A nanobody against 5-formyltetrahydrofolate cyclo-ligase

The starting design is a 122-residue nanobody that sits against 5-formyltetrahydrofolate cyclo-ligase from Sporolactobacillaceae, using its CDRs and part of its framework. Nothing described here has been made or assayed, so structures and binding effects alike are predictions. Numbering is sequential along each chain and follows no antibody scheme.

Target: MLSKKELRKNMKRCLQEITNLDIEASKIHQQIYQQSWWQQAETVAVTVSTVNELDTTALIEAAWQSHKRVVIPKCFPEERRLDFREITRWDQVEKSFYNLHEPKLALTMSVPKKEMDLIIVPGLAFDPRGYRIGFGGGYYDRFLASCSAVKVAQAVDCQVCNQVPAESHDIAVDMIVTPSEVMKCSV

Starting design: QVQLQESGGGLVQAGGSLRLSCAAAGRTSSIEFVGWFRQAPGKEREFVGTMDAEENDTYYADSVKGRFIISRDNAKNTVYLQMNSLKPEDTAVYYCAALVTDDEDDEMTFYWGQGTQVTVSS

Predicted complex (target, then binder):
Amino acid sequence: MLSKKELRKNMKRCLQEITNLDIEASKIHQQIYQQSWWQQAETVAVTVSTVNELDTTALIEAAWQSHKRVVIPKCFPEERRLDFREITRWDQVEKSFYNLHEPKLALTMSVPKKEMDLIIVPGLAFDPRGYRIGFGGGYYDRFLASCSAVKVAQAVDCQVCNQVPAESHDIAVDMIVTPSEVMKCSV
Amino acid sequence: QVQLQESGGGLVQAGGSLRLSCAAAGRTSSIEFVGWFRQAPGKEREFVGTMDAEENDTYYADSVKGRFIISRDNAKNTVYLQMNSLKPEDTAVYYCAALVTDDEDDEMTFYWGQGTQVTVSS
Repeated sequence: MLSKKELRKNMKRCLQEITNLDIEASKIHQQIYQQSWWQQAETVAVTVSTVNELDTTALIEAAWQSHKRVVIPKCFPEERRLDFREITRWDQVEKSFYNLHEPKLALTMSVPKKEMDLIIVPGLAFDPRGYRIGFGGGYYDRFLASCSAVKVAQAVDCQVCNQVPAESHDIAVDMIVTPSEVMKCSV
Repeated sequence: QVQLQESGGGLVQAGGSLRLSCAAAGRTSSIEFVGWFRQAPGKEREFVGTMDAEENDTYYADSVKGRFIISRDNAKNTVYLQMNSLKPEDTAVYYCAALVTDDEDDEMTFYWGQGTQVTVSS
């Protein structure tokens, strides 16, 4: 089993080598839109993607077009927590000190964890159990504890590993959606 | 561990310029972002500007954009904040900050300097 450090390095390289990540993201999104857990969700939690990530901005716009409430996280690193806040327009989003897209506190309101129906969980690598590494993993493990939302990850094929290192406190996602399939994770 | 020490603060007249320095020591290769915050009396600490340590890309708060410039001297492990066209509203304690992300659990840790006072008189 590769170390977390080696997995991160391999995953960053494989993502950089994909010719058209936006086409792969579009294939993933088409599968998501056909799922009952997407169609029934009234409140969707999602991270706004950065460069070299699978796009989430199209998911956010699709959620708005379907009259869903979209919430995105504000990270408080010193408190080791995420605060999800509703956005209805892109001008409610700003860049943080660490180059993440986060909600402007003055223009947004927090939404309680219990009101979330679906959460798109970010990660750099995943396994069929639904565990992940990378990109805010510890913050998400803490947030997802006692979270009843359906937990979904989007991934290209190279991001799905046989096994990632996992600890007892880690929270698995329920599903991984790739360009070719919707994988139900077995925990 | 990362230690940060600011210098270069002082009193300056409006319209003037000042350059702050932030010397970094310790595990400086683990720094992902380095930059500046400020805190005026009775107000919360606010973001000023940041530099991506790998790419050297910078970005700034709207209130200082076009007037403040972050630069780095890698040989000295030092980051600078060049502050031009200073206004009385820029009066604050300026803090250097560095962000390190733990490879094991993606936890972000801020390291802070002690702060340096900048006072802009009208």

On one side of the interface, binder F33, F37, F47, T50, A97, L99 and F110 gather around F97, a loop residue of the target, with binder Y59 alongside. On the other, an acidic stretch of CDR3, D103 to E107, meets target K4, R8, R80 and R142 and the glycine-rich segment from G134 to G138. Each variant makes one substitution in the template, the best design up to that point.

D103N removes a charge from CDR3, at an aspartate whose backbone hydrogen-bonds to target R8. The variant comes out behind in the prediction. Asparagine keeps that bond, but binder D106 loses its bond to target G137, and binder M108 leaves target P77. The charge may help position the loop against this basic surface.

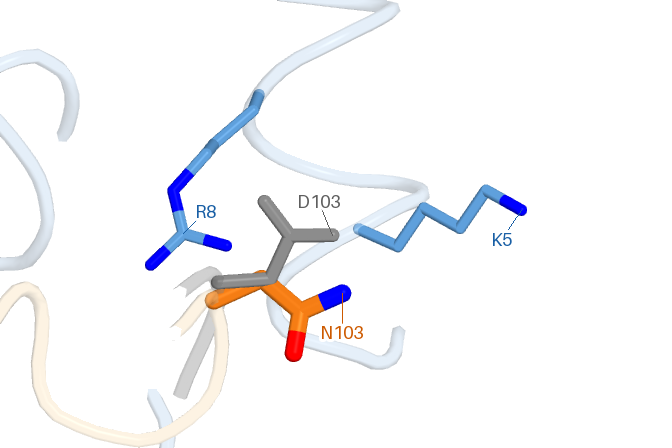
Binder D103N near target K5 and R8, with the old side chain gray, the new one orange and target residues blue. Dashes in these pictures mark polar contacts in a single prediction; the discussion ignores those that don't recur across predictions.

G35R puts an arginine in CDR1, where the glycine only grazes target F97. In the prediction it falls far behind. No reliable pose emerges, so there are no new contacts to read, but a long, charged side chain probably crowds the space that F97 occupies.

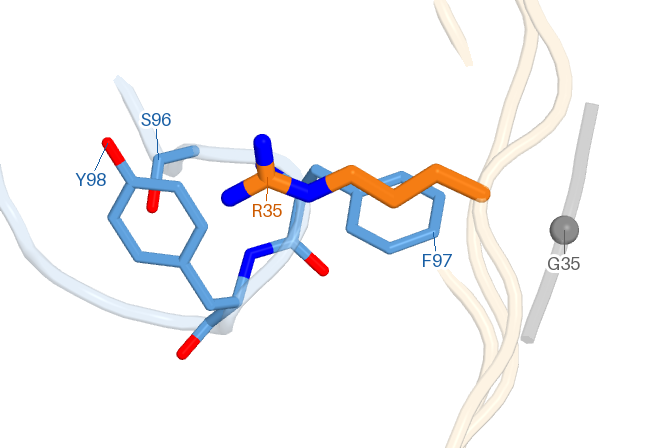
G35R laid onto the template's pose, with target S96, F97 and Y98.

E107D shortens the CDR3 glutamate that forms salt bridges with target R80 and R142. This one ends up behind in the prediction. Aspartate keeps the bridges and touches target Y139, yet binder D106 loses contacts with target G136 and G137, as does binder M108 with target C75. The shorter reach may tug the neighbouring residues out of place.

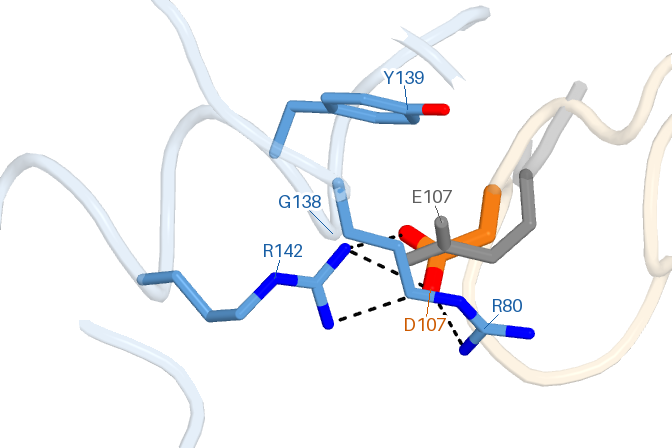
E107D with target R80, G138, Y139 and R142.

M108L replaces a CDR3 methionine that lies against target C75, P77, Y98 and Y139 and bonds to Y139 through its backbone. The prediction puts it far behind. Leucine touches only target F135 and Y139, the hydrogen bond is gone, and binder D105 loses its backbone pairing with target G138. Although leucine is also hydrophobic, its branched shape probably cannot follow the path of the flexible methionine.

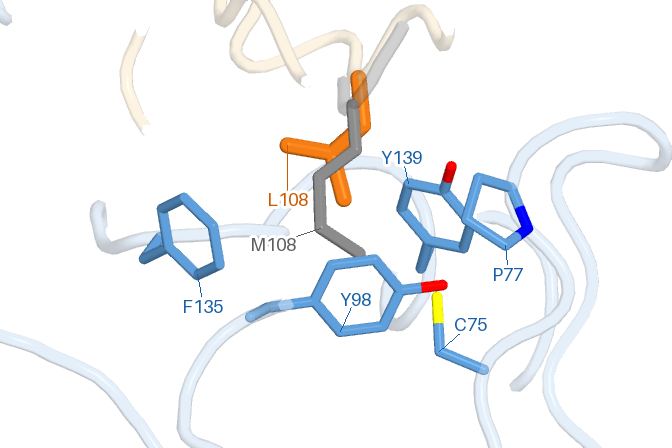
M108L among target C75, P77, Y98, F135 and Y139.

In CDR2, Y59K exchanges a tyrosine resting on target K95 and N99 for a lysine. It comes out far behind in the prediction, and the complex cannot be placed with any certainty. Losing the broad ring is a likely cause, perhaps compounded by a positive charge next to target K95.

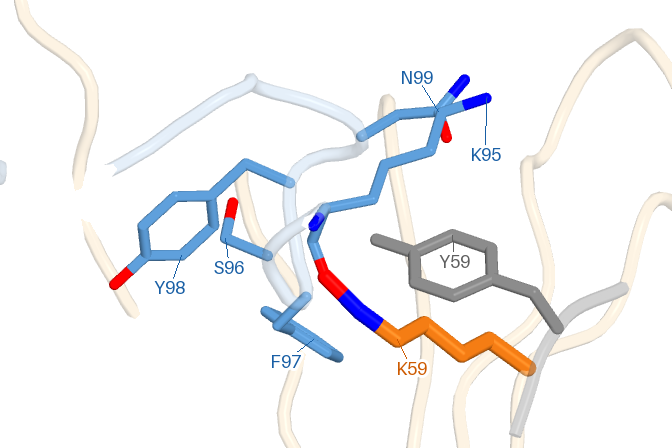
Y59K beside the target stretch from K95 to N99.

L99E introduces a carboxylate near the start of CDR3, where the leucine contacts target F97 and Y98. The variant trails far behind in the prediction. Again there is no dependable pose. Presumably the glutamate would have to shed its water among aromatic rings, with no countercharge to repay the cost.

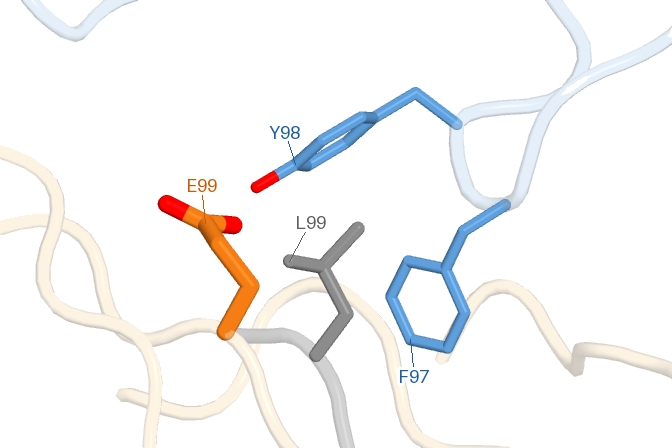
L99E with target F97 and Y98.

L99V trades the same leucine, against target F97 and Y98, for a smaller hydrophobic residue. It comes out ahead in the prediction and becomes the template. Valine touches only F97, and target Y139 now lies against binder E107 instead of M108. In this model binder Y59 also hydrogen-bonds to the target backbone. The contacts give no clear explanation, though a compact, nonpolar side chain may let the target loop settle more comfortably.

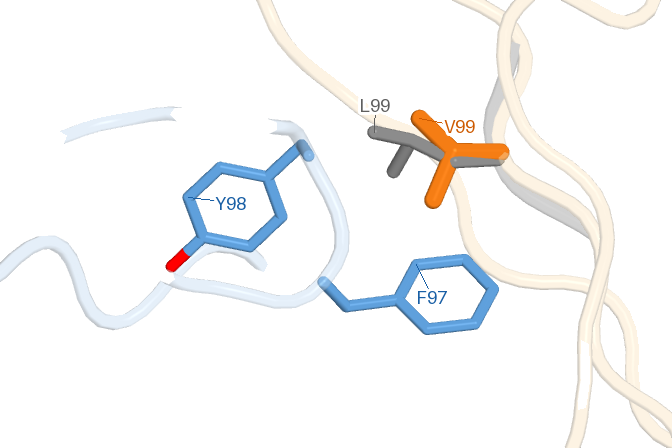
L99V with target F97 and Y98.

With V99 in place, D106S alters the CDR3 aspartate that pairs with target R8 and hydrogen-bonds to the backbone of target G134, F135 and G136. The prediction leaves it behind the template. Serine manages hydrogen bonds to R8 and the F135 backbone, and farther off binder Y59 loses its bonds to target S96 and F97. A hydroxyl seems only a partial substitute for a carboxylate, which can engage an arginine and a run of backbone amides at once.

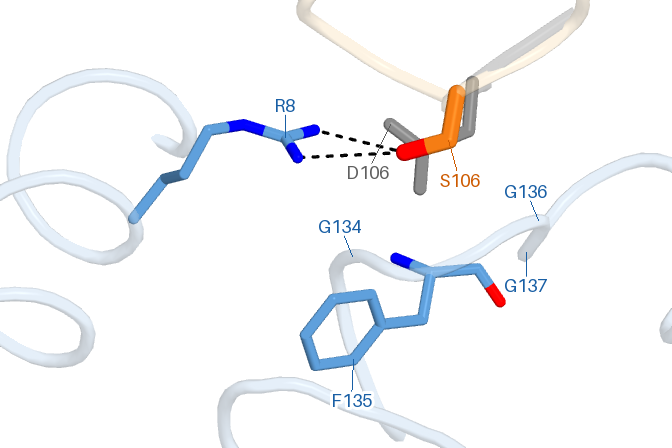
D106S with target R8 and G134 to G137.

D106F puts an aromatic ring in place of that aspartate, between target R8 and the glycine-rich segment. It too lands behind in the prediction. Phenylalanine finds target K4 and I133 and makes a main-chain bond with G136, but the salt bridge disappears and binder Y59 loses the same bonds as before. The new packing apparently does not repay the lost polar network.

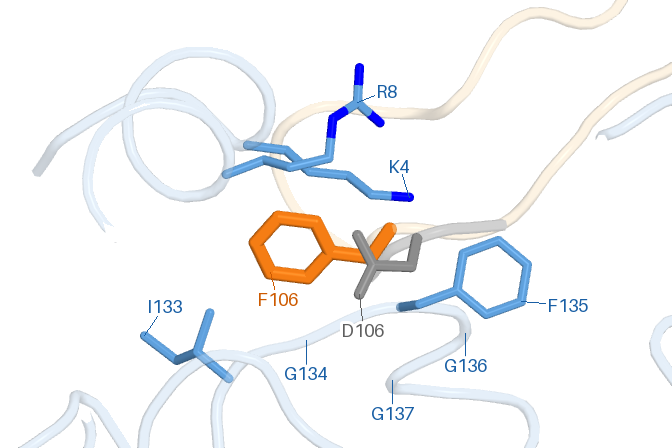
D106F with target K4, R8 and I133 to G137.

Y59F removes the hydroxyl from the CDR2 tyrosine, which now rests on target K95, S96 and N99 and bonds to the backbone of S96, F97 and N99. The variant comes out about level in the prediction, and the template keeps its tyrosine. Phenylalanine preserves the packing without the hydrogen bonds. Taken with the lysine result, this suggests that the ring supplies most of what the position contributes.

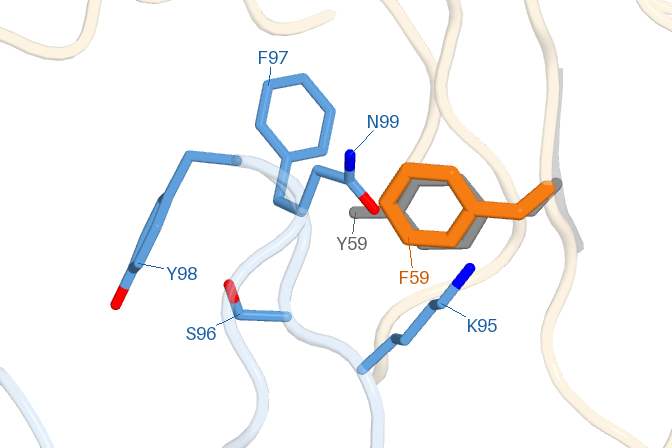
Y59F beside target K95 to N99.

V34P places a proline in CDR1, at a valine that makes only glancing contact with target F97. This leaves the design far behind in the prediction. Proline touches F97 just as lightly, and binder Y59 slips off target S96, which hardly explains so large an effect. Proline restricts the backbone and lacks an amide hydrogen, so it may disturb the fold that supports the binding surface.

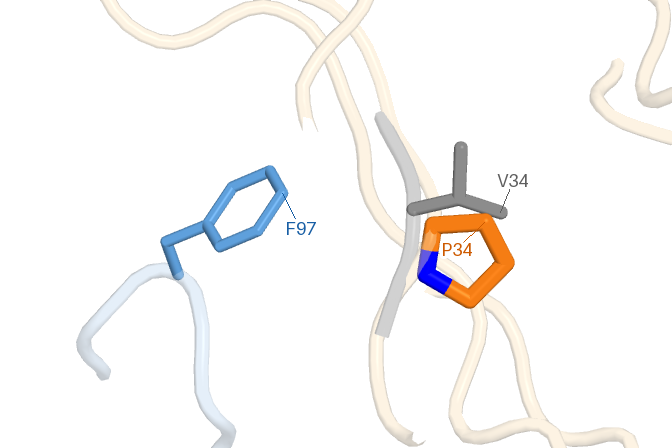
V34P near target F97.

M108D brings a charge to the methionine that, in this template, touches target P77 and Y98 and bonds through its backbone to Y139. It finishes far behind in the prediction. Aspartate hydrogen-bonds to target Y98 and, through its backbone, to R80, but the nonpolar contacts vanish and contacts around binder F33 and Y59 rearrange. A short, charged group is probably a poor match for a patch of proline and aromatic rings.

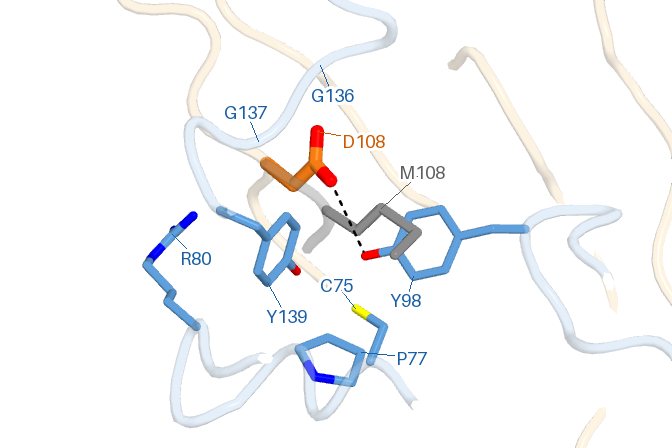
M108D with target C75, P77, R80, Y98, G136, G137 and Y139.

D103E lengthens the CDR3 aspartate whose backbone bonds to target R8. The prediction has it roughly even with the template, so it is not carried forward. Glutamate keeps that bond and adds a salt bridge to target K5, while the backbone of binder M108 gains a bond to target R80. Set beside the asparagine variant, this suggests that carrying a negative charge here matters more than forming a particular ion pair.

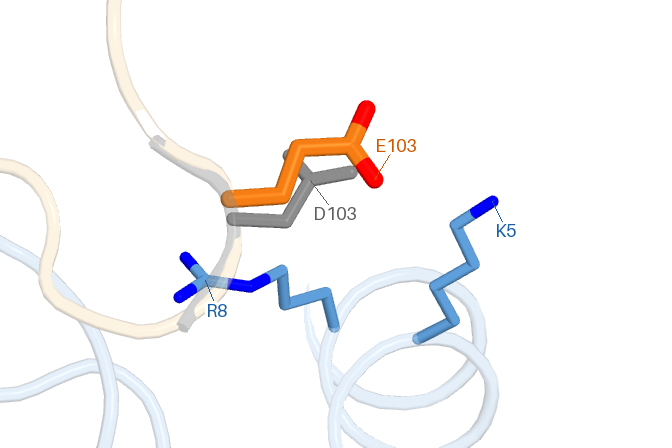
D103E with target K5 and R8.

G35T adds a small, branched side chain at the CDR1 glycine that skims target F97. The variant drops far behind in the prediction. Threonine does press against F97, but binder F33 loses contact with that residue, and binder T50 and Y59 lose bonds to the backbone of target F97 and S96, respectively. As with arginine, the likely trouble is that the target ring needs the room glycine leaves.

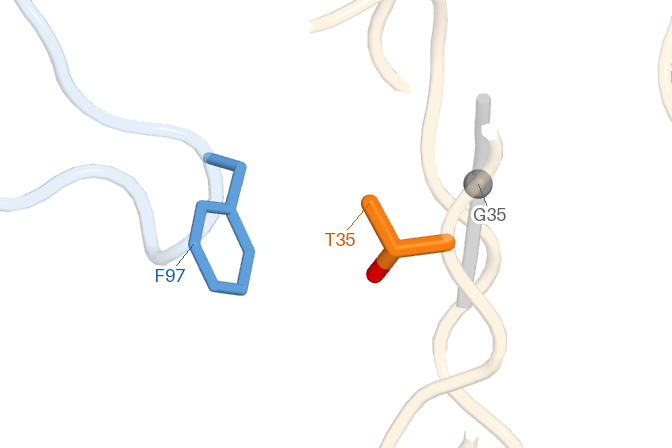
G35T beside target F97.

E107Y swaps in a tyrosine for the glutamate that bridges to target R80 and R142 and touches Y139. In the prediction it comes out ahead, and it becomes the template, with V99 retained. The tyrosine lies against target R80, G138, Y139 and R142 and hydrogen-bonds to the G138 backbone, although binder D106 gives up its bond to target G134. Arginines offer flat faces as well as charge, and a ring covering this surface may be worth more than salt bridges that compete with water.

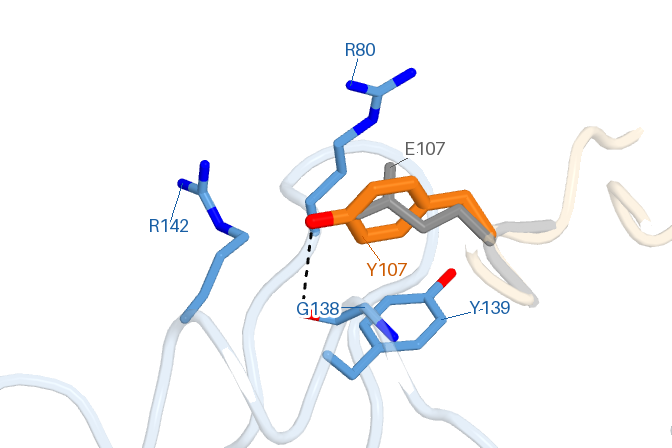
E107Y among target R80, G138, Y139 and R142.

Next door, M108W enlarges the methionine, which now contacts target P77, Y98 and Y139. The prediction places it far behind the template. Tryptophan keeps those contacts and the backbone bond to Y139, and also reaches target C75 and L100, so the contacts do not account for the result. The rigid, bulky ring may fit only with strain.

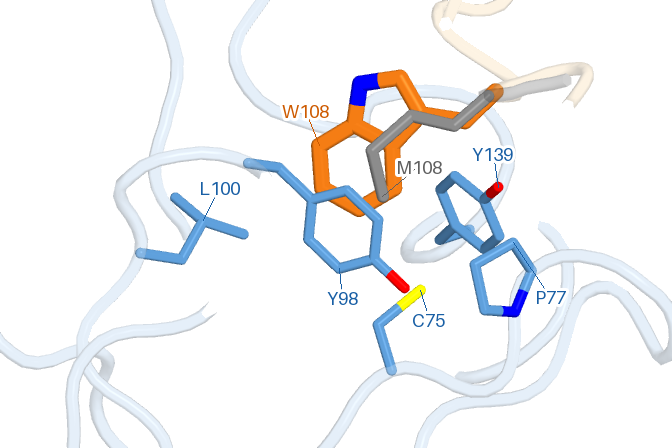
M108W among target C75, P77, Y98, L100 and Y139.

F33Y adds a hydroxyl to the CDR1 phenylalanine lying across target F97, Y98 and N99. It comes out about level in the prediction, and the template is unchanged. Tyrosine touches the same residues, and its hydroxyl seems neither to find a partner nor to get in the way.

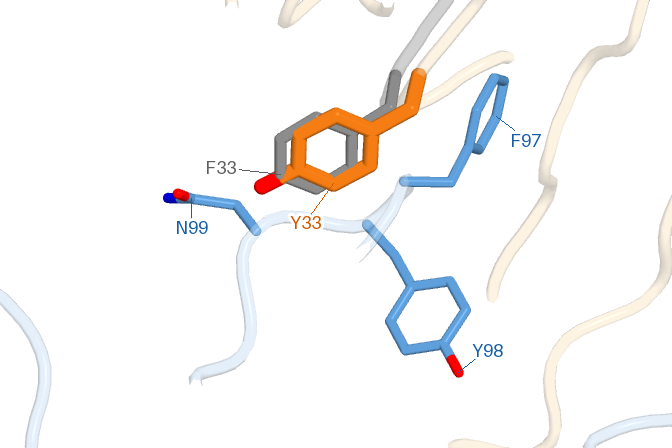
F33Y with target F97, Y98 and N99.

The best design carries L99V and E107Y. It comes out far ahead of the starting design in the prediction, and its interface is modelled with confidence.

Final design: QVQLQESGGGLVQAGGSLRLSCAAAGRTSSIEFVGWFRQAPGKEREFVGTMDAEENDTYYADSVKGRFIISRDNAKNTVYLQMNSLKPEDTAVYYCAAVVTDDEDDYMTFYWGQGTQVTVSS

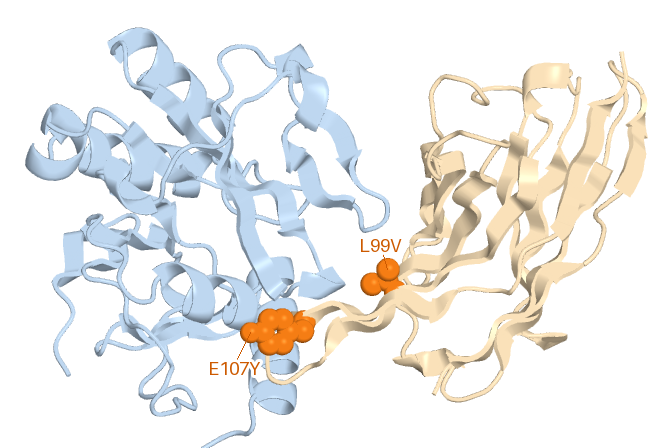
The whole final complex, with the target pale blue, the binder pale orange and the side chains from L99V and E107Y as orange spheres.

Against this target, the predictions favor a largely hydrophobic cradle with enough room for target F97, built from binder F33, F37, F47, T50, A97, V99 and F110. Binder position 99 does best with a compact, nonpolar side chain, 35 with glycine, and 34 with valine rather than proline. At binder 33 and 59, phenylalanine and tyrosine serve about equally. The things to avoid on this side are added bulk at 35, an acid at 99 and a lysine at 59.

Along the rest of the binder's CDR3, the predictions favor an acid at 103 near target K5 and R8, an aspartate at 106 to hold target R8 and the glycine-rich backbone, and a tyrosine at 107 against target R80, Y139 and R142. At 108 they favor a slender, flexible methionine over the branched, charged and bulky replacements tried. It is best to avoid neutralizing 103 or 106 or shortening 107, and to treat added contacts with caution, since they alone do not assure stronger predicted binding.